Side chains for a minibinder against a bacterial lipopolysaccharide-assembly protein

A leucine on a loop, beside a helix rich in charged residues, is the most distinctive feature of this site on a bacterial lipopolysaccharide-assembly protein. Every structure and binding effect described here is computed, and none is measured.

Target sequence: MAFSGCIRYSFTGSTLPSHIKTVSIPLVENTTAEIGIEEKLRDQVYNAYTGLNVLSVVQDNGDADLRIRVIVYANVPDEYDASGNVKTYKVTITAQVAFVDTKENKAIFEDTITGSGIYDHRTENVDTGIGIALGMLKESIINNTVSGW

Starting binder, 72 residues: DDLFDDDEDFSIVKILVKIMKKVLKGKFAKKYLKHAKNIAKKYRKGKVSKKYVIEYIIQLSIRFLIRYLLNQ

The predicted pose of the binder on its target:
Amino acid sequence: MAFSGCIRYSFTGSTLPSHIKTVSIPLVENTTAEIGIEEKLRDQVYNAYTGLNVLSVVQDNGDADLRIRVIVYANVPDEYDASGNVKTYKVTITAQVAFVDTKENKAIFEDTITGSGIYDHRTENVDTGIGIALGMLKESIINNTVSGW
Amino acid sequence: DDLFDDDEDFSIVKILVKIMKKVLKGKFAKKYLKHAKNIAKKYRKGKVSKKYVIEYIIQLSIRFLIRYLLNQ
């Protein structure tokens, strides 16, 4: 049946099982040295779900379980000025994400996703880059777990 | 110090935080406590459960201990 391809791109609301109405977001794992970004990501995802009002976030035993593991954090020079000094840095954050139907014990969505954010270190700080990178991760998670309609 | 005032449900977390305050030095202790305060605040706002807080503090403690020991 050709529907699966069209449904994936359109997010017509037919790809999410009808019994999935709540989501629990357990502890976001973080294997990187940048402690704290996992909770910032959870906050953004939590707030996105509550703002969309498609899925209700519950503390435990949701119809779906959103499992996230942050596996890469990098903050490296991106652009240099004419004198060879760093002008901008690029933050890159990679996470493994699984959206699991807890009743069927099957992943509805599972992927490794990456977000990045550039900041001018002379006028901004690393938190700006982290925020942009986490925002990209959050948008990818929302787009792949909620019908968006 | 009294981030978690609930009784028995938080007893192990309170002990762990006290131990970590004694083990970690300088910047590590300060950063650890900042994260512990943040999760306690989220608990008081109803954003996370007691179970979540317990798991978070245990994992936070392990990560900070490893980072601290590798920095010795």

That leucine is the target's Leu27. The binder's third helix lies across it and reaches the target's Asn30, Ala33 and Ile35, while the second helix faces the target's Glu39 and Asp43. Swaps always refer to the binder. Each design is made from the running best and compared with it, beginning with the starting sequence.

Problem. Should Q59R be a priority when choosing binders to make?

Solution. There is no particular reason; predicted binding is about the same. The binder's Gln59, in helix 3, rests on the target's Leu27, and arginine does too, probably using the nonpolar part of its side chain. The binder's Arg67 gains a hydrogen bond to the target's Ala33 backbone, without evident benefit. The swap is not kept.

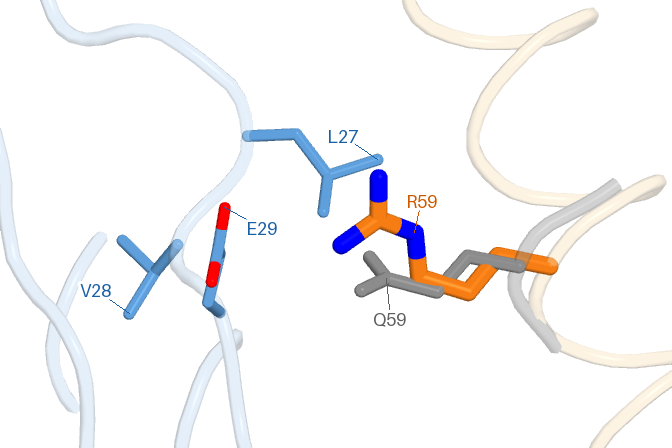
Q59R beside the target's Leu27, Val28 and Glu29, with the old side chain gray, the new one orange and target residues blue. In every panel, a dashed line is a polar contact in that particular model; the text counts only contacts that most of the models share.

Problem. Does K42R hurt binding?

Solution. No, predicted binding is essentially unchanged. The binder's Lys42, in helix 2, forms salt bridges with the target's Glu39 and Asp43. Arginine keeps both and adds packing, so either positive side chain seems to suit this acidic pair. The running best stands.

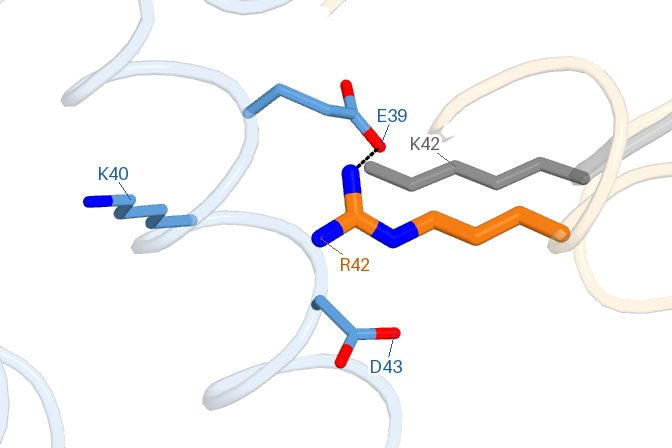
K42R with the target's Glu39, Lys40 and Asp43.

Problem. If we make R63I/F64R/R67E, do we lose affinity?

Solution. Yes, predicted affinity falls sharply, and no reliable bound arrangement emerges. In helix 3, Arg63 pairs with the target's Glu38 and lies against Asn30 and Ile35, Phe64 also meets Ile35, and Arg67 touches Ala33. Removing a salt bridge and putting charge beside a hydrophobic residue could both cost binding. All three swaps are dropped.

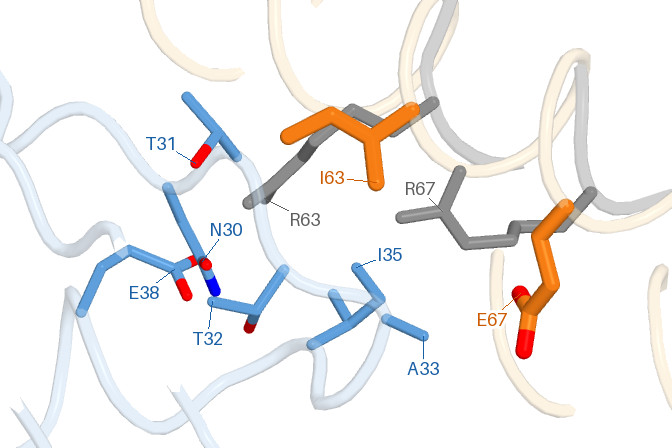
R63I and R67E near the target's Asn30, Ala33, Ile35 and Glu38.

Problem. Is binding better after E55N/Y56T, or not?

Solution. It is predicted to be far worse, with no dependable placement on the target. In helix 3, Glu55 only grazes the target's Leu27, whereas Tyr56 lies against Leu27 and Glu39. Trading that broad ring for a short threonine is the likelier cause, though the pair is not separated. Neither is kept.

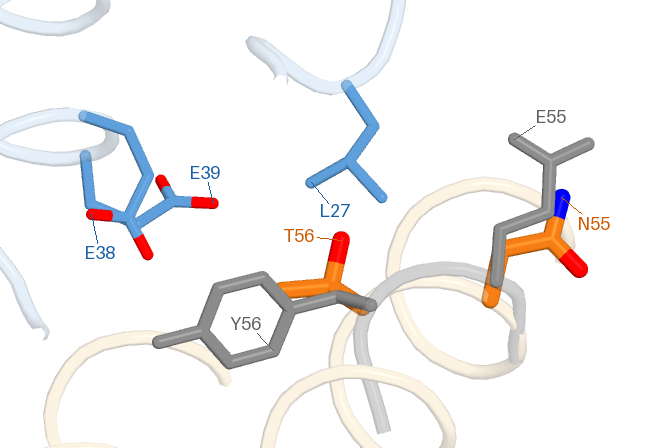
E55N/Y56T with the target's Leu27, Glu38 and Glu39.

Problem. A basic question: what does R63Y/F64Y/R67E do to affinity?

Solution. It greatly reduces predicted affinity. The binder's Tyr63 still meets the target's Ile35, but lacks arginine's salt bridge to Glu38 and contact with Asn30. Tyr64 only brushes Ile35, and Glu67 loses hold of Ala33. This end of the interface appears to loosen at all three positions, and the design is set aside.

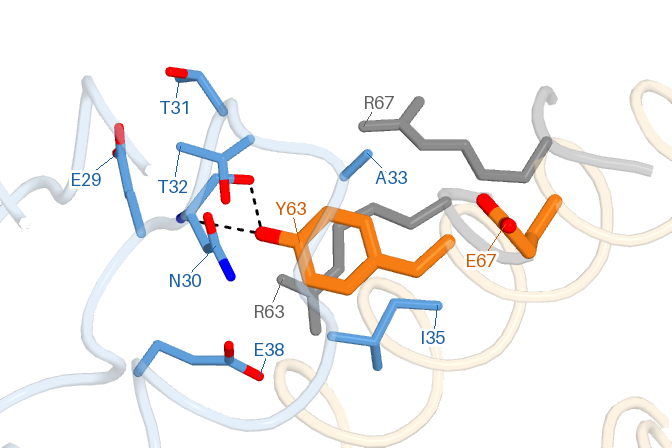
R63Y and R67E near the target's Asn30, Ala33, Ile35 and Glu38.

Problem. Should we prioritize K51E/Y56E/R63Y?

Solution. No, move it down the list; predicted binding drops steeply and the binder finds no convincing position. Its Lys51, in helix 3, has only a marginal contact with the target's Asp60, but Tyr56 covers Leu27 and Glu39, and Arg63 pairs with Glu38. Two new negative charges and one lost bridge plausibly clash with this acidic surface. Nothing carries forward.

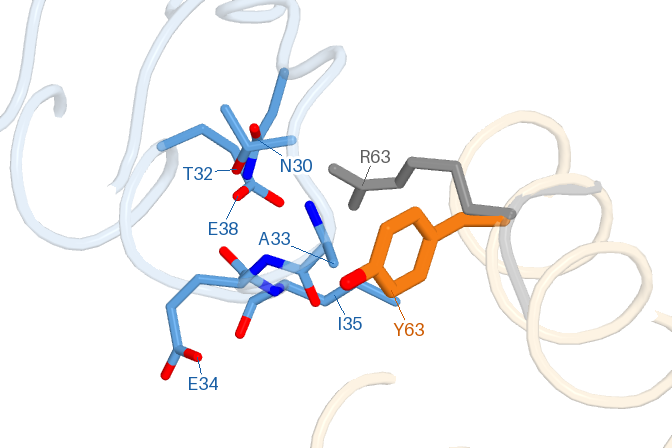
R63Y laid onto the earlier design's pose, near the target's Asn30, Ile35 and Glu38.

Problem. Does S49T/Y52F hurt binding?

Solution. Yes, badly, according to the prediction. The binder's Tyr52, in helix 3, packs against the target's Leu27, Glu39 and Arg42 and hydrogen-bonds to the last two. Phenylalanine, lacking the hydroxyl, loses both bonds and the Glu39 contact. In the preceding loop, Thr49 still touches the target's Gln59 but loses the bond made by serine's backbone. The hydroxyl is a strong suspect, though not tested alone. Both swaps are discarded.

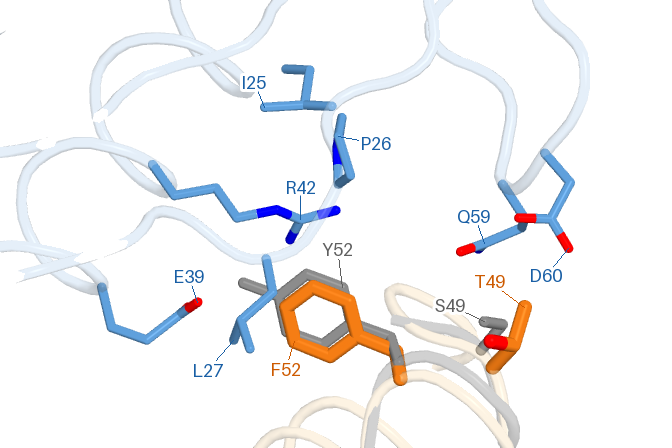
S49T/Y52F with the target's Leu27, Glu39, Arg42, Gln59 and Asp60.

Problem. If we make K47R, do we lose affinity?

Solution. No, we are predicted to gain it. The binder's Lys47, in the loop between helices 2 and 3, merely skims the target's Arg42, Tyr46 and Gln59. Arginine settles against the target's Tyr46 and hydrogen-bonds to its Asn47. A flat guanidinium group suits both an aromatic ring and an amide, which likely explains the gain. This becomes the running best.

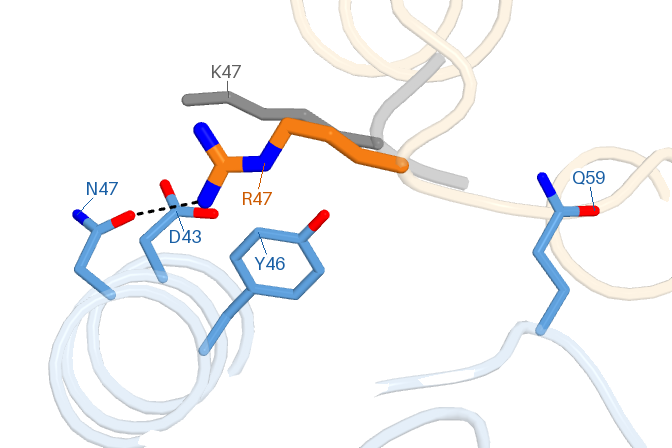
K47R with the target's Asp43, Tyr46, Asn47 and Gln59.

Problem. Is binding better after R63K/F64M, or not?

Solution. Not better; the prediction hardly moves. In the running best, the binder's Arg63 now hydrogen-bonds to the target's backbone at Asn30 and Thr32 and packs against Asn30 and Ile35. Lysine retains only the Asn30 bond, while Met64 takes over phenylalanine's contact with Ile35. Keeping a positive donor and a hydrophobic neighbor seems sufficient. The pair is not adopted.

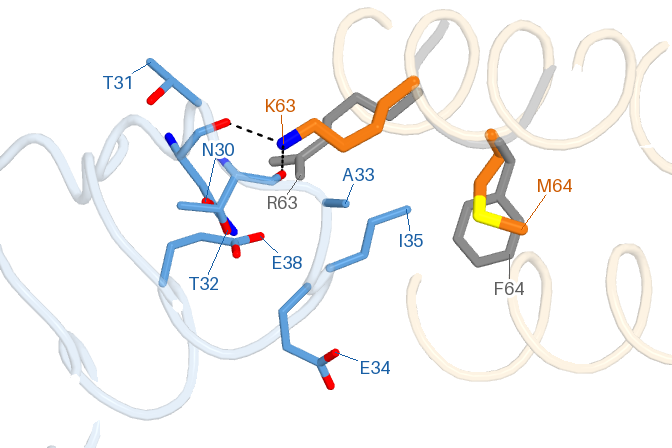
R63K/F64M near the target's Asn30, Thr32 and Ile35.

Problem. What does R47M/V48N/R67Y do to affinity for the target?

Solution. It leaves predicted affinity roughly alone. In the binder's loop, Met47 keeps the contact with the target's Tyr46 but loses the bond to Asn47, while Asn48 bonds to the target's Arg42, which valine only grazed. Tyr67 rests on Ile35 as arginine now does, without its bond to the Ala33 backbone. Gains and losses may cancel, and the running best stands.

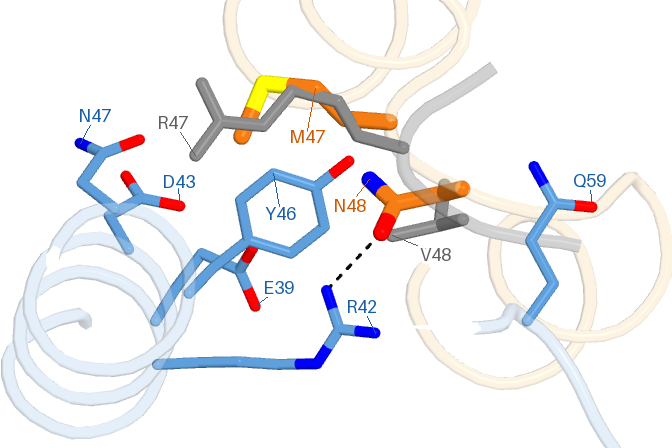
R47M/V48N with the target's Arg42, Tyr46, Asn47 and Gln59.

Problem. Should V13P/I39M/R63K be a priority to make?

Solution. Yes; predicted binding rises. In helix 2, Met39 packs against the target's Glu39, which isoleucine scarcely reaches, perhaps because methionine is longer and more flexible. Lys63 keeps the target's Asn30 backbone bond and Ile35 contact, losing the Thr32 bond and the packing on Asn30. Position 13, in helix 1, has no lasting target contact either way, so contacts cannot explain any effect of proline. The backbones of binder residues 47 and 48 also gain bonds to the target's Arg42 and Gln59, respectively. No single swap can claim the credit, and all three enter the running best.

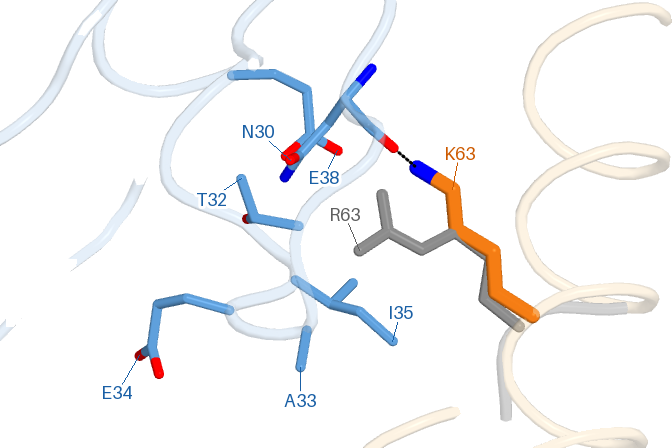
R63K near the target's Asn30, Thr32 and Ile35.

Problem. Does Y56I hurt binding?

Solution. Yes, predicted binding suffers heavily, and no trustworthy complex forms. This swap isolates the binder's Tyr56, which spans the target's Leu27 and Glu39. Isoleucine is hydrophobic too, so that property alone is evidently insufficient; the ring's shape and reach probably matter. Tyrosine stays.

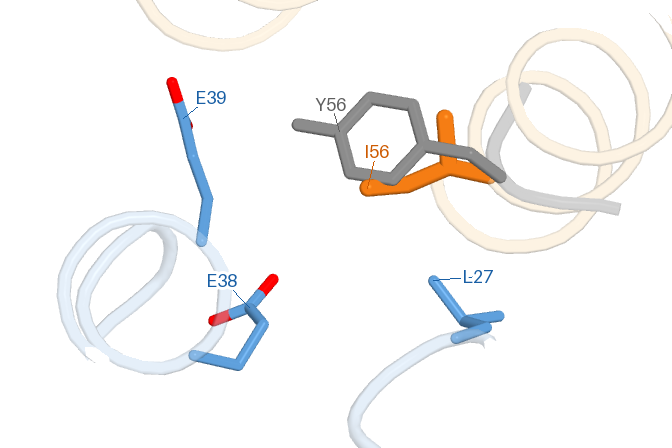
Y56I with the target's Leu27, Glu38 and Glu39.

Problem. If we make K42R/R67Q, do we lose affinity?

Solution. No, predicted affinity improves. The binder's Arg42 bridges only to the target's Asp43, where lysine also reaches Glu39. Gln67 preserves arginine's bond to the target's Ala33 backbone and its contact with Ile35, so that job apparently needs no charge. These contacts do not explain the gain. K42R alone made little difference earlier, but in another background, so the credit stays with the pair. Both join the running best.

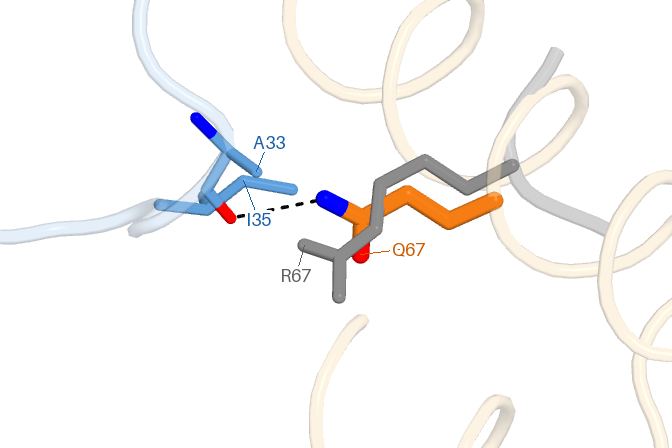
R67Q with the target's Ala33 and Ile35.

Problem. Is binding better after Y52T/F64L, or not?

Solution. Not; it is predicted to be much worse, and the binder's placement becomes uncertain. Its Tyr52 lies against the target's Pro26, Leu27, Glu39 and Arg42, bonding to the last two. Threonine has a hydroxyl but is probably too short to reach them. Leucine looks a milder replacement for Phe64 beside the target's Ile35, though it is not tested alone. Neither is kept.

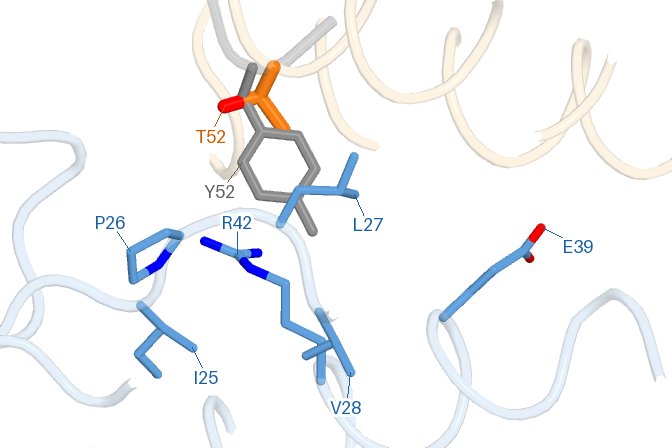
Y52T with the target's Pro26, Leu27, Glu39 and Arg42.

Problem. Another basic question: what does S49T/Y56W/L60A do to affinity?

Solution. It lowers predicted affinity a great deal. Yet the binder's Trp56 keeps tyrosine's contacts with the target's Leu27 and Glu39 and adds a bond to Glu38. Thr49 packs against and bonds to the target's Gln59, which serine now only brushes. In helix 3, Ala60 gives up leucine's faint contact with the target's Ile35. The contacts do not account for the drop, though tryptophan's bulk or a gap left by leucine might disturb the fit. The design is dropped.

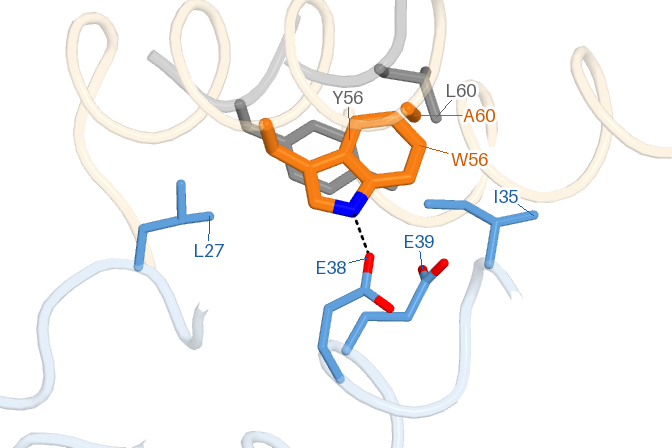
Y56W and L60A with the target's Leu27, Ile35, Glu38 and Glu39.

Problem. Should we prioritize R47M/Y52W/K63N?

Solution. No; predicted binding falls far, with no credible docking. The swaps remove the binder's Arg47 from the target's Tyr46 and Asn47, shorten the side chain reaching the Asn30 backbone, and replace the Tyr52 that bonds to the target's Glu39 and Arg42. Met47 was tolerated in an earlier combination, so suspicion leans toward the bulky tryptophan or short asparagine. The running best stands.

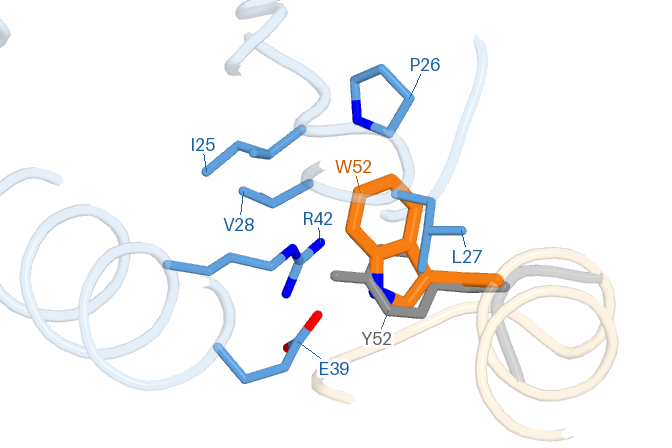
Y52W laid onto the earlier design's pose, near the target's Pro26, Leu27, Glu39 and Arg42.

Problem. Does Y56E/K63Y/F64R hurt binding?

Solution. Yes, severely in the prediction, which yields no settled complex. The binder's Glu56 would put a negative charge where tyrosine covers the target's Leu27 and Glu39. Tyr63 replaces the lysine bonded to the target's Asn30 backbone, and Arg64 brings charge to phenylalanine's place on Ile35. Any of these could contribute, and none is kept.

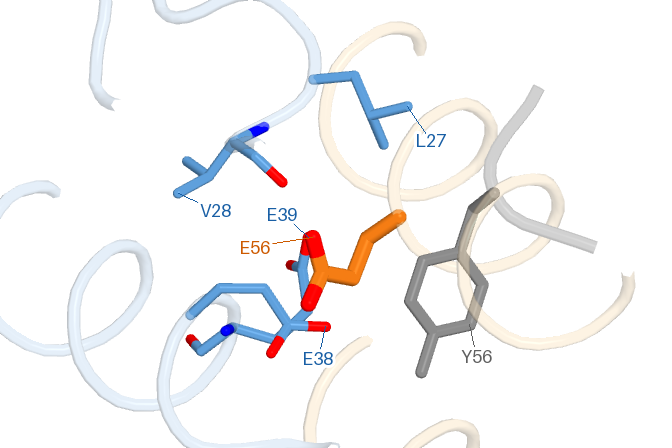
Y56E laid onto the earlier design's pose, near the target's Leu27, Glu38 and Glu39.

Problem. If we make R42Q/K63Q, do we lose affinity?

Solution. Yes, predicted affinity falls a long way. The binder's Gln42 hardly reaches the target's Asp43, where arginine forms a salt bridge. Gln63 keeps lysine's contacts with the target's Asn30 and Ile35, and the binder's Ser49 gains a bond to Asp60. The lost bridge is the most visible explanation, but both swaps remove positive charge near acidic residues. Neither carries forward.

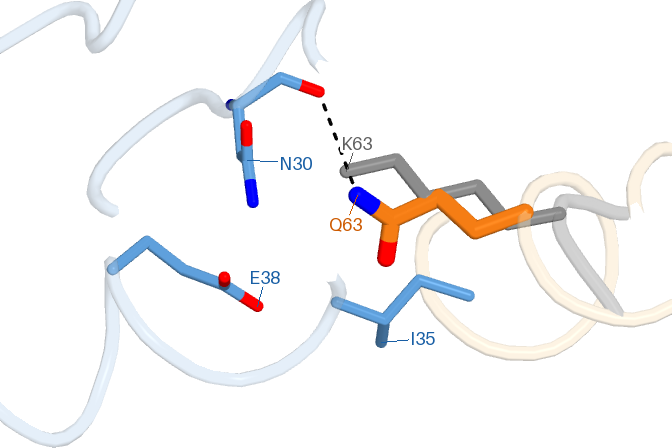
K63Q with the target's Asn30, Ile35 and Glu38.

The overall best design carries V13P/I39M/K42R/K47R/R63K/R67Q. It is predicted to bind far better than the start, and its modelled interface is confident.

Final sequence: DDLFDDDEDFSIPKILVKIMKKVLKGKFAKKYLKHAKNMAKRYRKGRVSKKYVIEYIIQLSIKFLIQYLLNQ

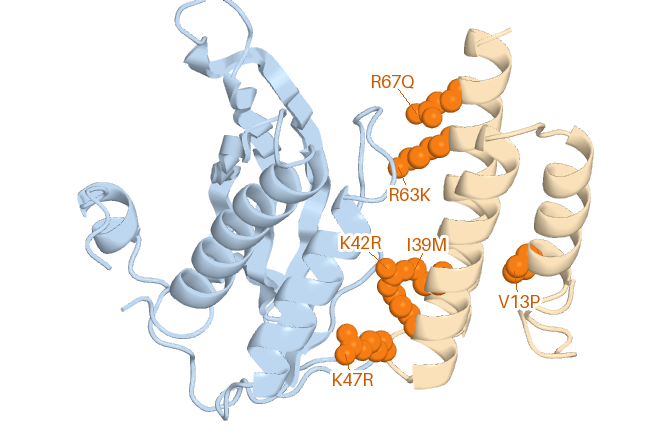
The whole final complex, with the target pale blue, the binder pale orange and side chains that differ from the start as orange spheres.

The predictions favor two binder tyrosines over the target's Leu27 and Glu39: Tyr52, whose hydroxyl can bond to the target's Glu39 and Arg42, and Tyr56 beside it. Every design replacing either is predicted to bind far worse, although only Y56I isolates the effect. They also favor a positive side chain at binder position 42, facing the target's Asp43, and arginine at 47, against the target's Tyr46 and Asn47.

Along the target's loop from Asn30 to Ile35, they favor lysine or arginine at binder position 63, a hydrophobic residue such as phenylalanine or methionine at 64, and a donor such as glutamine at 67 for the Ala33 backbone. Methionine at 39, against the target's Glu39, is supported only as part of a combination. They argue against shrinking either tyrosine and, on evidence from combined swaps, against glutamate at 56 or 67, arginine at 64, and stripping positive charge from 42 and 63.